# Tuning a nanobody against a bacterial DUF952 protein

Target, a bacterial DUF952 domain-containing protein: MSRVYKILTRAEWEAARAAGRFEGSAVDRQDGFIHFSTAAQAQETARRHFAGQADLVVLEIEADDLGPGLKFEPSRGGDLFPHLYGPLDVAHVRAVTDAPPDADGVPQTGLSA

Starting nanobody (VHH): QVQLVESGGGLVQSGDSLRLSCTASGRITGLSLIGWYRQAPGKRRELVADITRAGITNYADSVKGRFTISRDNTKDTVYLQMNSLKPEDTAVYYCNAEKFSRYPEYWGKGTQVTVSS

A model of the two together, with the target as the first chain:
């Protein structure tokens, strides 16, 4: 069972929940796919790209629910990262967890390698 | 495409200090993470230190307390201050940068640091 994770602001999540789907954060729309992480990747993504941001949440999704639009493609370090080509149906979100910052300002996802 | 140019390497004695610089061809504020890796002969390339756009630093255990990474956005440059150098710090030091995008990674050509006993 493979799970993928999305880090986003609470405001983005609440808008997506109201709309029934998530179209992507700004970087996702610029790149043409929604950036996800595996459990092993999520905390480094939070440190590298979300440090200093507040009021973040982490969505948990079963990869098989996303269908053929989900592709694992080379990114950071040459490792494969999950990319979703298309919107995320909010009905597939299995859990929503807060990612509060630690003392250094790094959001804590609760996920580890 | 971002080009990274390292400078400041050289031959020093054990206990000496040395400062490396990595200057980017573009604005470093567009990069999520900049850091240093090193590779000694016959060894794998290893992380030394990195720094996020927000200024949050990370160090390898072997250099904690001796090395300090910092950034100057006005000069588009990241520095590695290396104090209390040991012969085991001898390596080629590479600057590395990451952008949050589809094409995320950039590497410099490296600068040699040699620490004699």
């Amino acid at each position: 069972m493979s799970r993928v994770y999305k880090i986003l602001t609470r405001a983005e999540w609440e808008a997506a929940r109201a709309a029934g789907r998530f179209e992507g954060s700004a970087v996702d729309r610029q790149d043409g796919f929604i950036h996800f992480s595996t459990a092993a990747q999520a905390q480094e993504t939070a440190r590298r790209h979300f440090a200093g941001q507040a009021d973040l949440v982490v969505l948990e999704i079963e990869a098989d629910d996303l269908g053929p639009g989900l592709k694992f493609e080379p990114s950071r370090g040459g490792d494969l990262f999950p990319h979703l080509y298309g919107p995320l149906d909010v009905a597939h979100v299995r859990a929503v967890t807060d990612a509060p910052p630690d003392a250094d300002g790094v959001p804590q996802t609760g996920l580890s390698a | 495409q971002v080009q990274l140019v390292e400078s400041g390497g050289g031959l020093v004695q054990s206990g000496d200090s040395l400062r490396l610089s990595c200057t980017a061809s573009g604005r470093i504020t567009g990069l999520s993470l900049i850091g240093w890796y090193r590779q000694a002969p016959g060894k794998r390339r290893e992380l030394v230190a990195d720094i996020t756009r927000a200024g949050i630093t990370n160090y390898a255990d072997s250099v904690k307390g001796r090395f300090t990474i910092s950034r100057d956005n006005t000069k588009d440059t990241v520095y590695l201050q290396m104090n209390s150098l040991k012969p085991e710090d001898t390596a080629v030091y590479y600057c590395n940068a990451e952008k949050f995008s589809r094409y995320p990674e950039y590497w410099g050509k490296g600068t040699q640091v040699t620490v004699s006993s």

The site centred on the target's basic helical stretch Arg47, Arg48 and His49, with Val27, Phe33, His35 and Arg76 nearby. The nanobody's CDR1 lay against that helix, CDR2 reached the target's Ala51 and Val106, and CDR3 met its aromatic residues. Numbering is sequential along each chain rather than by an antibody scheme, and all mutations are in the nanobody.

Every structure and ranking here came from a model's prediction of the interface, with nothing measured.

## Design 1: Phe100→Arg

Phe100→Arg in CDR3 ranked far worse than the start, which was kept. The ring had packed against the target's Val27, His35, His49 and Phe50, whereas the mutant had no reliable pose. A long cation probably suits this partly hydrophobic patch poorly.

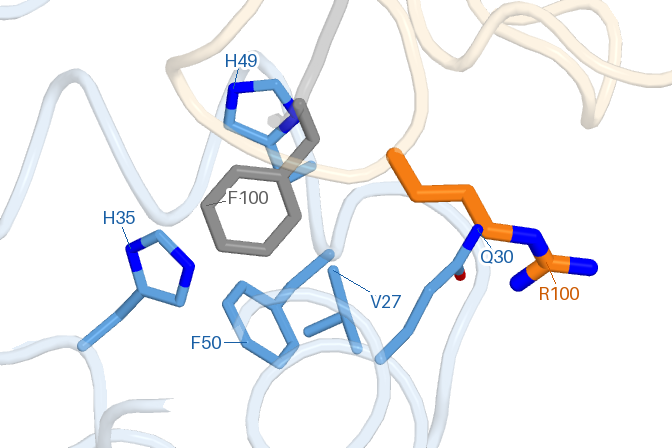
Phe100→Arg near target Val27, His35, His49 and Phe50, with the old side chain gray, the new one orange and target residues blue. Each close-up shows one of several predicted models, with close polar atoms joined by dashes; the text follows the consensus of the predictions, so the two can differ.

## Design 2: Leu33→Tyr

Leu33→Tyr in CDR1 ranked better and became the best design so far. Both side chains packed against target Arg48, but an aromatic ring may offer arginine a better surface. The nanobody's Thr52 also reached that arginine, and its Ser101 gained hydrogen bonds to target His49 and Ser75.

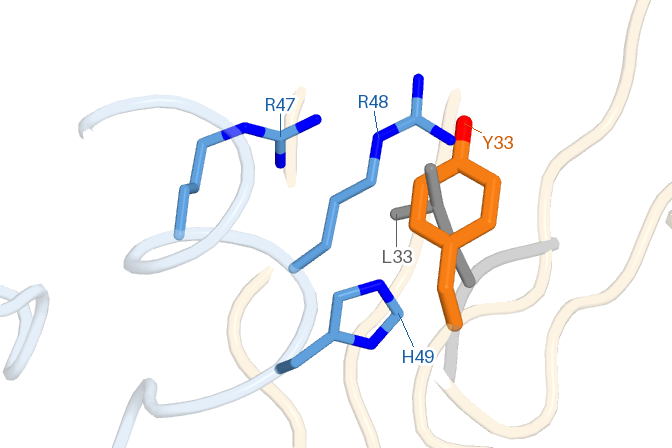
Leu33→Tyr beside target Arg47, Arg48 and His49.

## Design 3: Tyr103→Trp

With Tyr103→Trp in CDR3, the design ranked worse and was dropped. Tyrosine had rested on the target's Pro74, Ser75 and Gly78, while tryptophan only grazed Ser75, perhaps being too bulky to settle there.

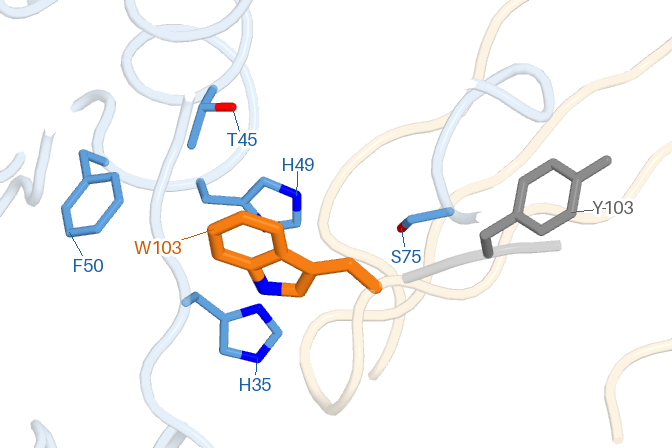
Tyr103→Trp near target His35, His49 and Ser75, with the old binder laid onto the new pose.

## Design 4: Glu98→Asp + Phe100→Asn

Glu98→Asp + Phe100→Asn ranked about level with the best design so far and was not adopted. Asp98 kept the salt bridge to target Arg48 and the hydrogen bond to His49, but missed Arg76. Asn100 retained only target Val27 among the ring's partners, so an aromatic at 100 seemed dispensable in this pairing.

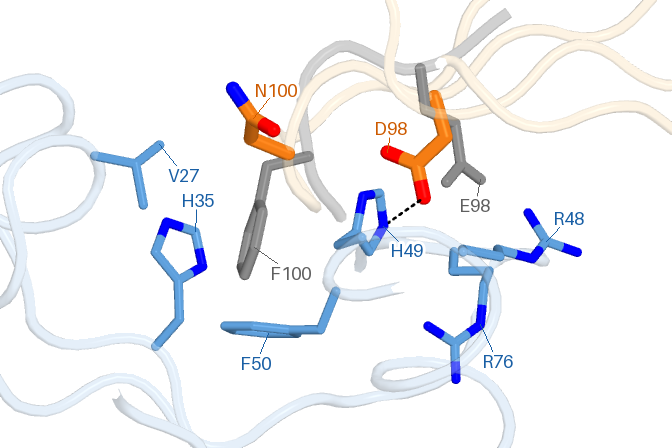
Glu98→Asp + Phe100→Asn among target Val27, Arg48, His49 and Arg76.

## Design 5: Ser32→Tyr + Asp50→Ser

Ser32→Tyr + Asp50→Ser ranked far worse and was discarded. Ser32 in CDR1 had hydrogen-bonded to target His49, and Asp50 in CDR2 had formed a salt bridge with target Arg47. The mutant could not be placed confidently; crowding, the lost charge or both could be responsible.

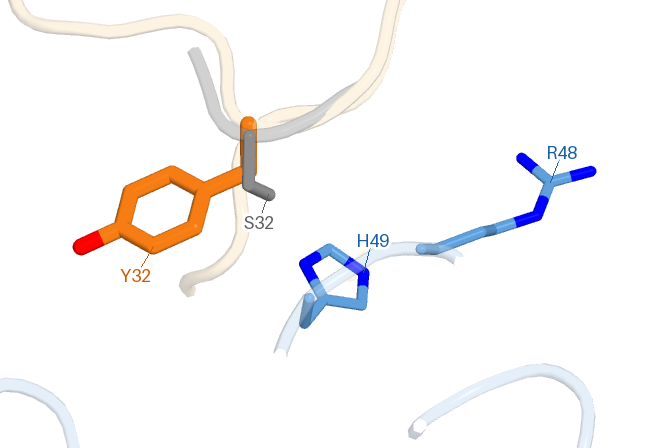
Ser32→Tyr beside target Arg48 and His49.

## Design 6: Glu98→Leu

Glu98→Leu also ranked far worse and was set aside. No dependable pose emerged once leucine replaced the carboxylate that engaged target Arg48 and His49. Given that aspartate had been tolerated, the acidic group probably mattered more than chain length.

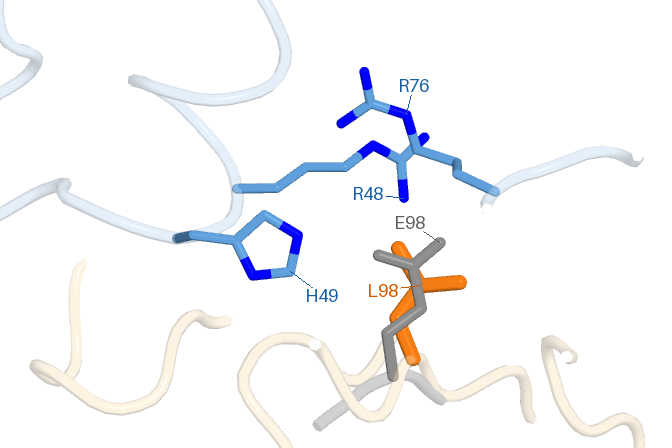
Glu98→Leu facing target Arg48, His49 and Arg76.

## Design 7: Ser101→Asp + Tyr103→Arg

The CDR3 pair Ser101→Asp + Tyr103→Arg left the ranking essentially unchanged and was not kept. Position 101 traded side-chain hydrogen bonds with target His49 and Arg76 for one with Thr45, while 103 moved onto target Phe33 and His83. The nanobody's Arg102 swapped its salt bridge from target Asp31 to Asp79 but approached the like-charged Arg48. Gains and losses may have cancelled.

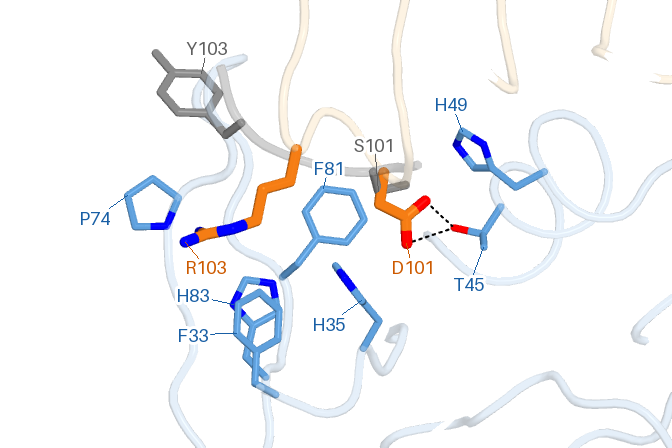
Ser101→Asp + Tyr103→Arg near target Phe33, Thr45, His49, Phe81 and His83.

## Design 8: Thr52→Val + Ser101→Arg

Thr52→Val + Ser101→Arg ranked better, and both mutations went forward. Val52 in CDR2 stayed on target Arg48 but left Ala51. Arg101 reached beyond the serine, packing against target His35, His49 and Phe81 and hydrogen-bonding to Ser37 and the Phe36 backbone. Filling that pocket may have helped, though neither mutation was tested alone.

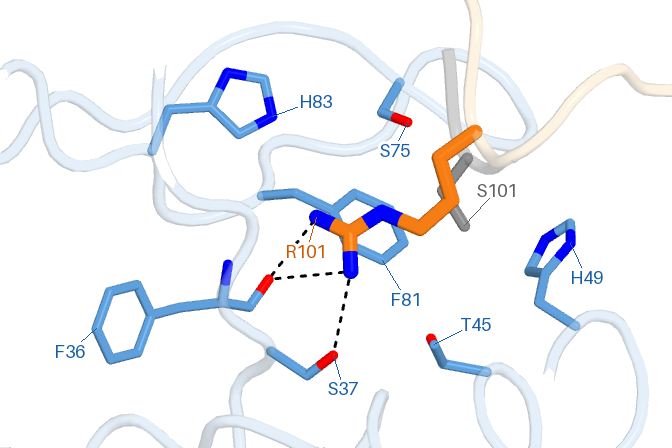
Ser101→Arg among target Phe36, Ser37, His49 and Phe81.

## Design 9: Arg101→Ser + Pro104→Ser + Glu105→Asp

Arg101→Ser + Pro104→Ser + Glu105→Asp ranked far better and became the best design so far. Ser101 hydrogen-bonded to target Asp31, and the nanobody's Tyr103 now occupied the pocket of target His35, Thr45, His49 and Phe81. Position 104 made no lasting contact before or after. Asp105 kept the hydrogen bond to the target's Gly77 backbone and added packing on Arg76.

The nanobody's Glu98 also gained a salt bridge to target Arg76, while its Phe100 retained only target His49. Removing proline may have let CDR3 rearrange, but the credit cannot be divided among the mutations.

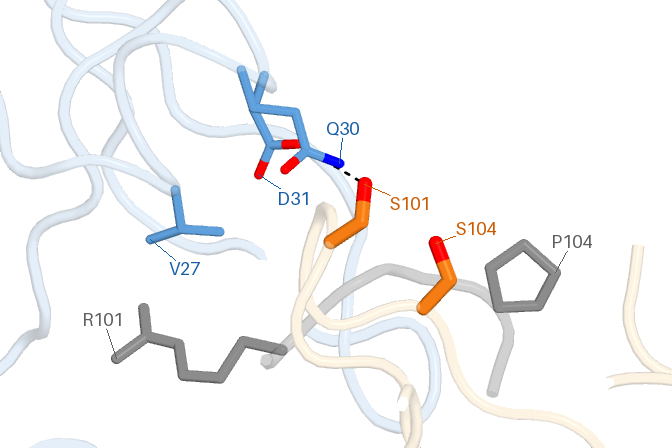
Arg101→Ser + Pro104→Ser near target Val27, Gln30 and Asp31, with the old binder laid onto the new pose.

## Design 10: Arg102→Tyr

Arg102→Tyr made no real difference to the ranking, so arginine stayed. Both residues packed on target Asp31 and Phe33 and made backbone hydrogen bonds to Asp31 and Ser75, suggesting that the positive charge contributed little.

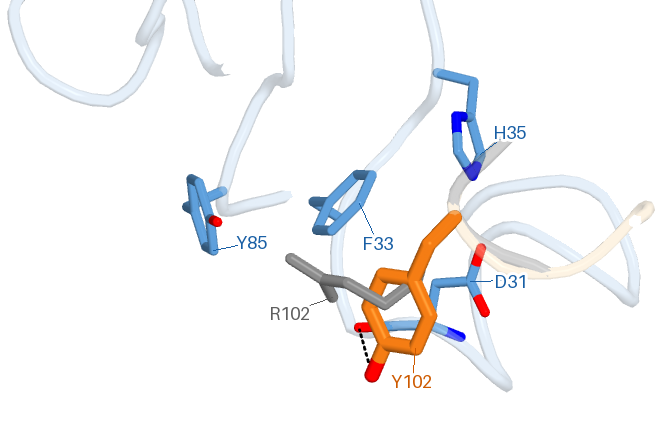
Arg102→Tyr beside target Asp31, Phe33 and His35.

## Design 11: Tyr103→Ser

Tyr103→Ser ranked far worse and was dropped. Tyrosine had filled the target's His35 and Phe81 pocket and paired backbone to backbone with Arg76. Serine instead hydrogen-bonded to target Ser75 and His83, which apparently could not replace the ring's packing in this loop arrangement.

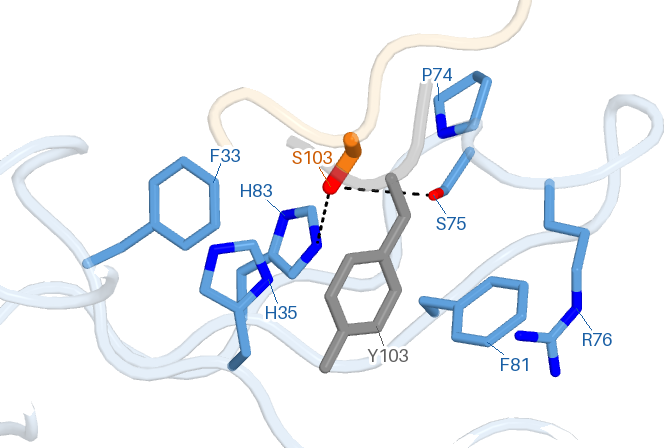
Tyr103→Ser near target His35, Ser75, Arg76, Phe81 and His83.

## Design 12: Arg102→Tyr + Asp105→Thr

Together, Arg102→Tyr + Asp105→Thr ranked far worse, and neither was retained. Tyr102 again preserved the arginine's contacts, while Thr105 still touched target Arg76 but lost the hydrogen bond to the Gly77 backbone. Since Arg102→Tyr alone was neutral, losing the aspartate was the likely cause.

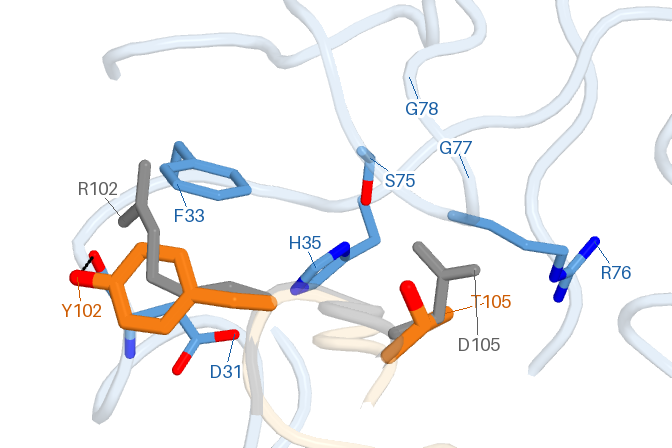
Arg102→Tyr + Asp105→Thr near target Asp31, Phe33, Arg76 and Gly77.

## Design 13: Ala54→His + Asn58→Gly + Asp105→Glu

Ala54→His + Asn58→Gly + Asp105→Glu ranked far worse, leaving Design 9 in place. In CDR2, position 54 shifted from target Ala51 to Gly52, and 58 lost its faint contact with target Arg47. Glu105 merely brushed target Gly77, and the nanobody's Glu98 lost its salt bridge to target Arg76. The longer acid may have fitted the rearranged loop poorly, but the CDR2 mutations could also be responsible.

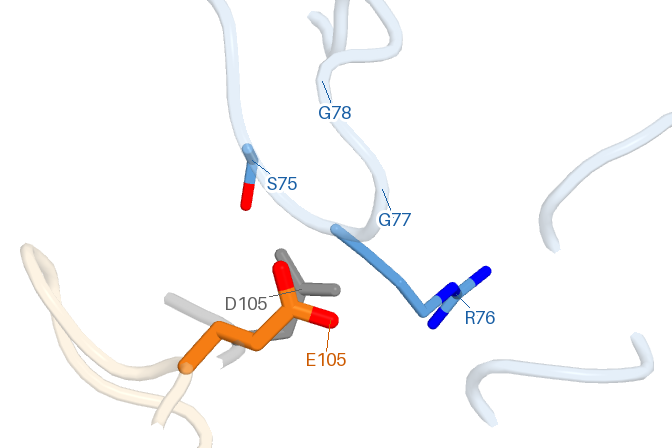
Asp105→Glu beside target Ser75, Arg76, Gly77 and Gly78.

## Design 14: Tyr33→Leu

The reversion Tyr33→Leu ranked far worse, so tyrosine remained. Leucine still packed on target Arg48, but the nanobody's Val52 lost target Arg47 and Arg48, and its Ala54 left target Ala51. As in Design 2, the ring seemed to help seat CDR2.

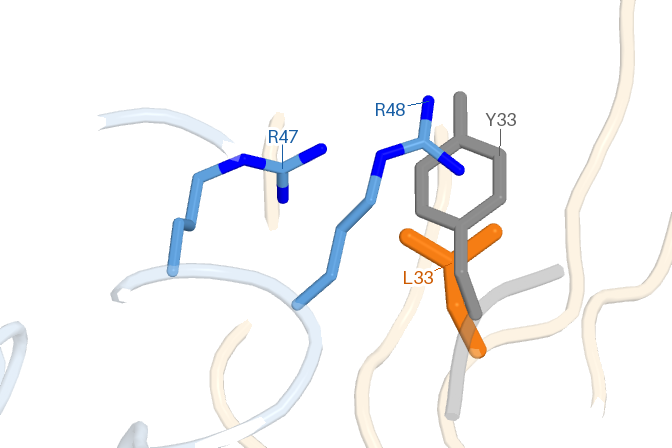
Tyr33→Leu beside target Arg47 and Arg48.

## Design 15: Tyr33→Leu + Asp50→Gln + Ala54→Trp

Tyr33→Leu + Asp50→Gln + Ala54→Trp ranked far worse and was not carried forward. It removed the ring on target Arg48 and the acid paired with Arg47, added bulk where alanine had met target Ala51, and yielded no trustworthy pose. The reversion was already costly alone, so the other mutations could not be judged.

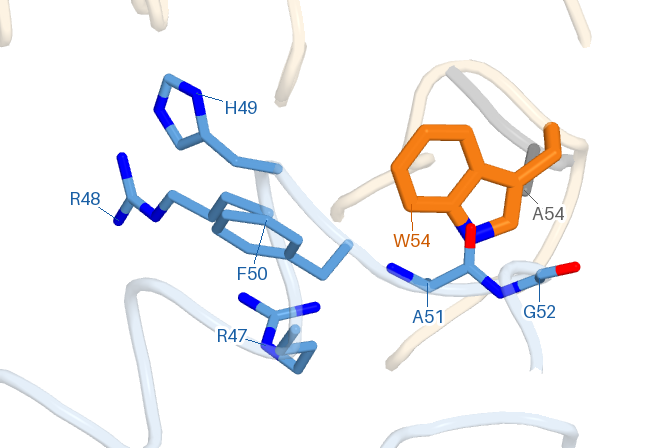
Ala54→Trp near target Arg47, Ala51 and Gly52, with the variant laid onto the earlier design's pose.

## Design 16: Val52→Asn

With Val52→Asn, the design ranked far worse and was discarded. Valine had packed against target Arg47 and Arg48, whereas asparagine hydrogen-bonded to the Ala51 backbone. A compact branched side chain, like valine or the original threonine, probably fits better against those arginines.

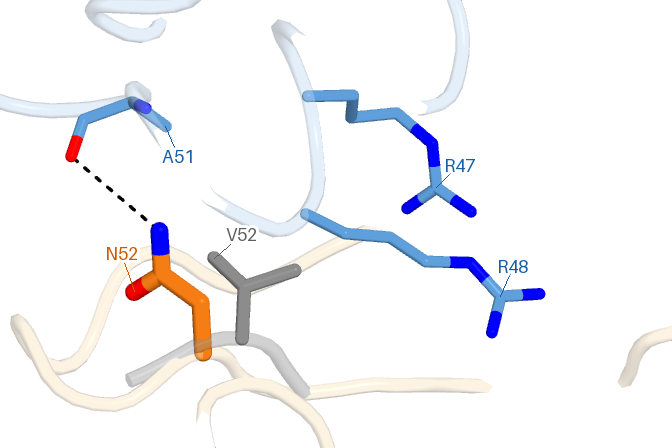
Val52→Asn near target Arg47, Arg48 and Ala51.

## Design 17: Ile56→Val + Tyr103→His + Asp105→Tyr

Ile56→Val + Tyr103→His + Asp105→Tyr ranked far worse and was not kept. Val56 in CDR2 held the target's Asp104 and Val106 but lost Gly105. His103 made no stable contact, and Tyr105 only skimmed target Ser75 and Arg76. The CDR3 losses seemed the likelier cause, though nothing separated the mutations.

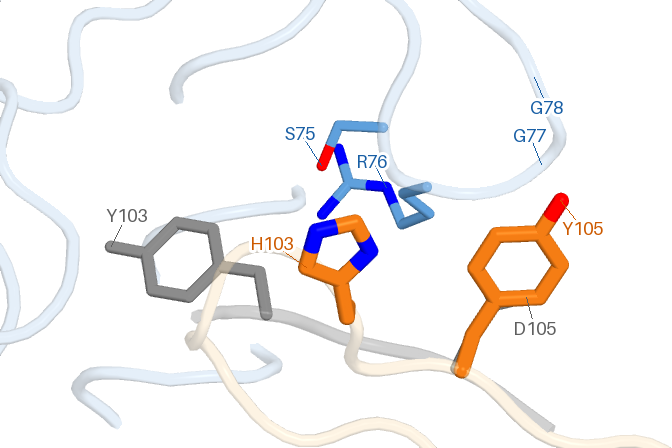
Tyr103→His + Asp105→Tyr near target Ser75, Arg76 and Gly77, with the old binder laid onto the new pose.

## What the target wants from a binder

Design 9 was the best overall, ranking far better than the start with a confidently predicted interface. It carried Leu33→Tyr + Thr52→Val + Pro104→Ser + Glu105→Asp.

Final sequence: QVQLVESGGGLVQSGDSLRLSCTASGRITGLSYIGWYRQAPGKRRELVADIVRAGITNYADSVKGRFTISRDNTKDTVYLQMNSLKPEDTAVYYCNAEKFSRYSDYWGKGTQVTVSS

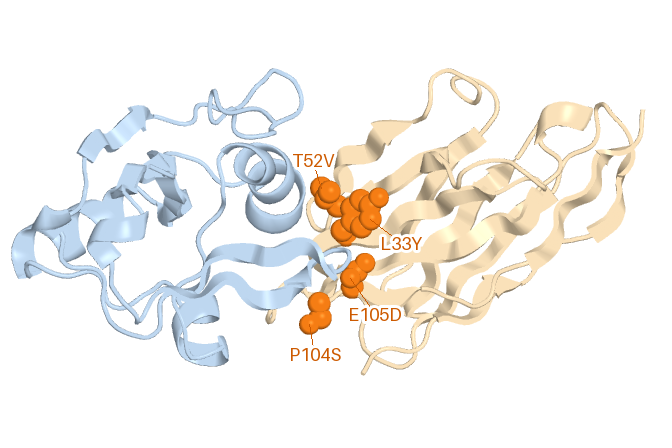
The final complex, with the target pale blue, the binder pale orange and side chains that differ from the start as orange spheres.

The predictions favor meeting the target's arginines with both acids and packing surfaces. On the nanobody, that means an acid at 98 for target Arg48, His49 and Arg76, tyrosine at 33 against target Arg48, and a compact branched residue such as valine at 52. Nanobody Ser32 and Asp50, facing target His49 and Arg47, look worth keeping, though neither was changed alone.

In the final CDR3 arrangement, the predictions favor Tyr103 in the target's His35, Thr45, His49 and Phe81 pocket, and Asp105 beside target Arg76 and Gly77. Nanobody position 102 accepted either arginine or tyrosine. The substitutions they disfavor are leucine at 33 or 98, asparagine at 52, arginine at 100, serine or tryptophan at 103, and probably a neutral residue at 105.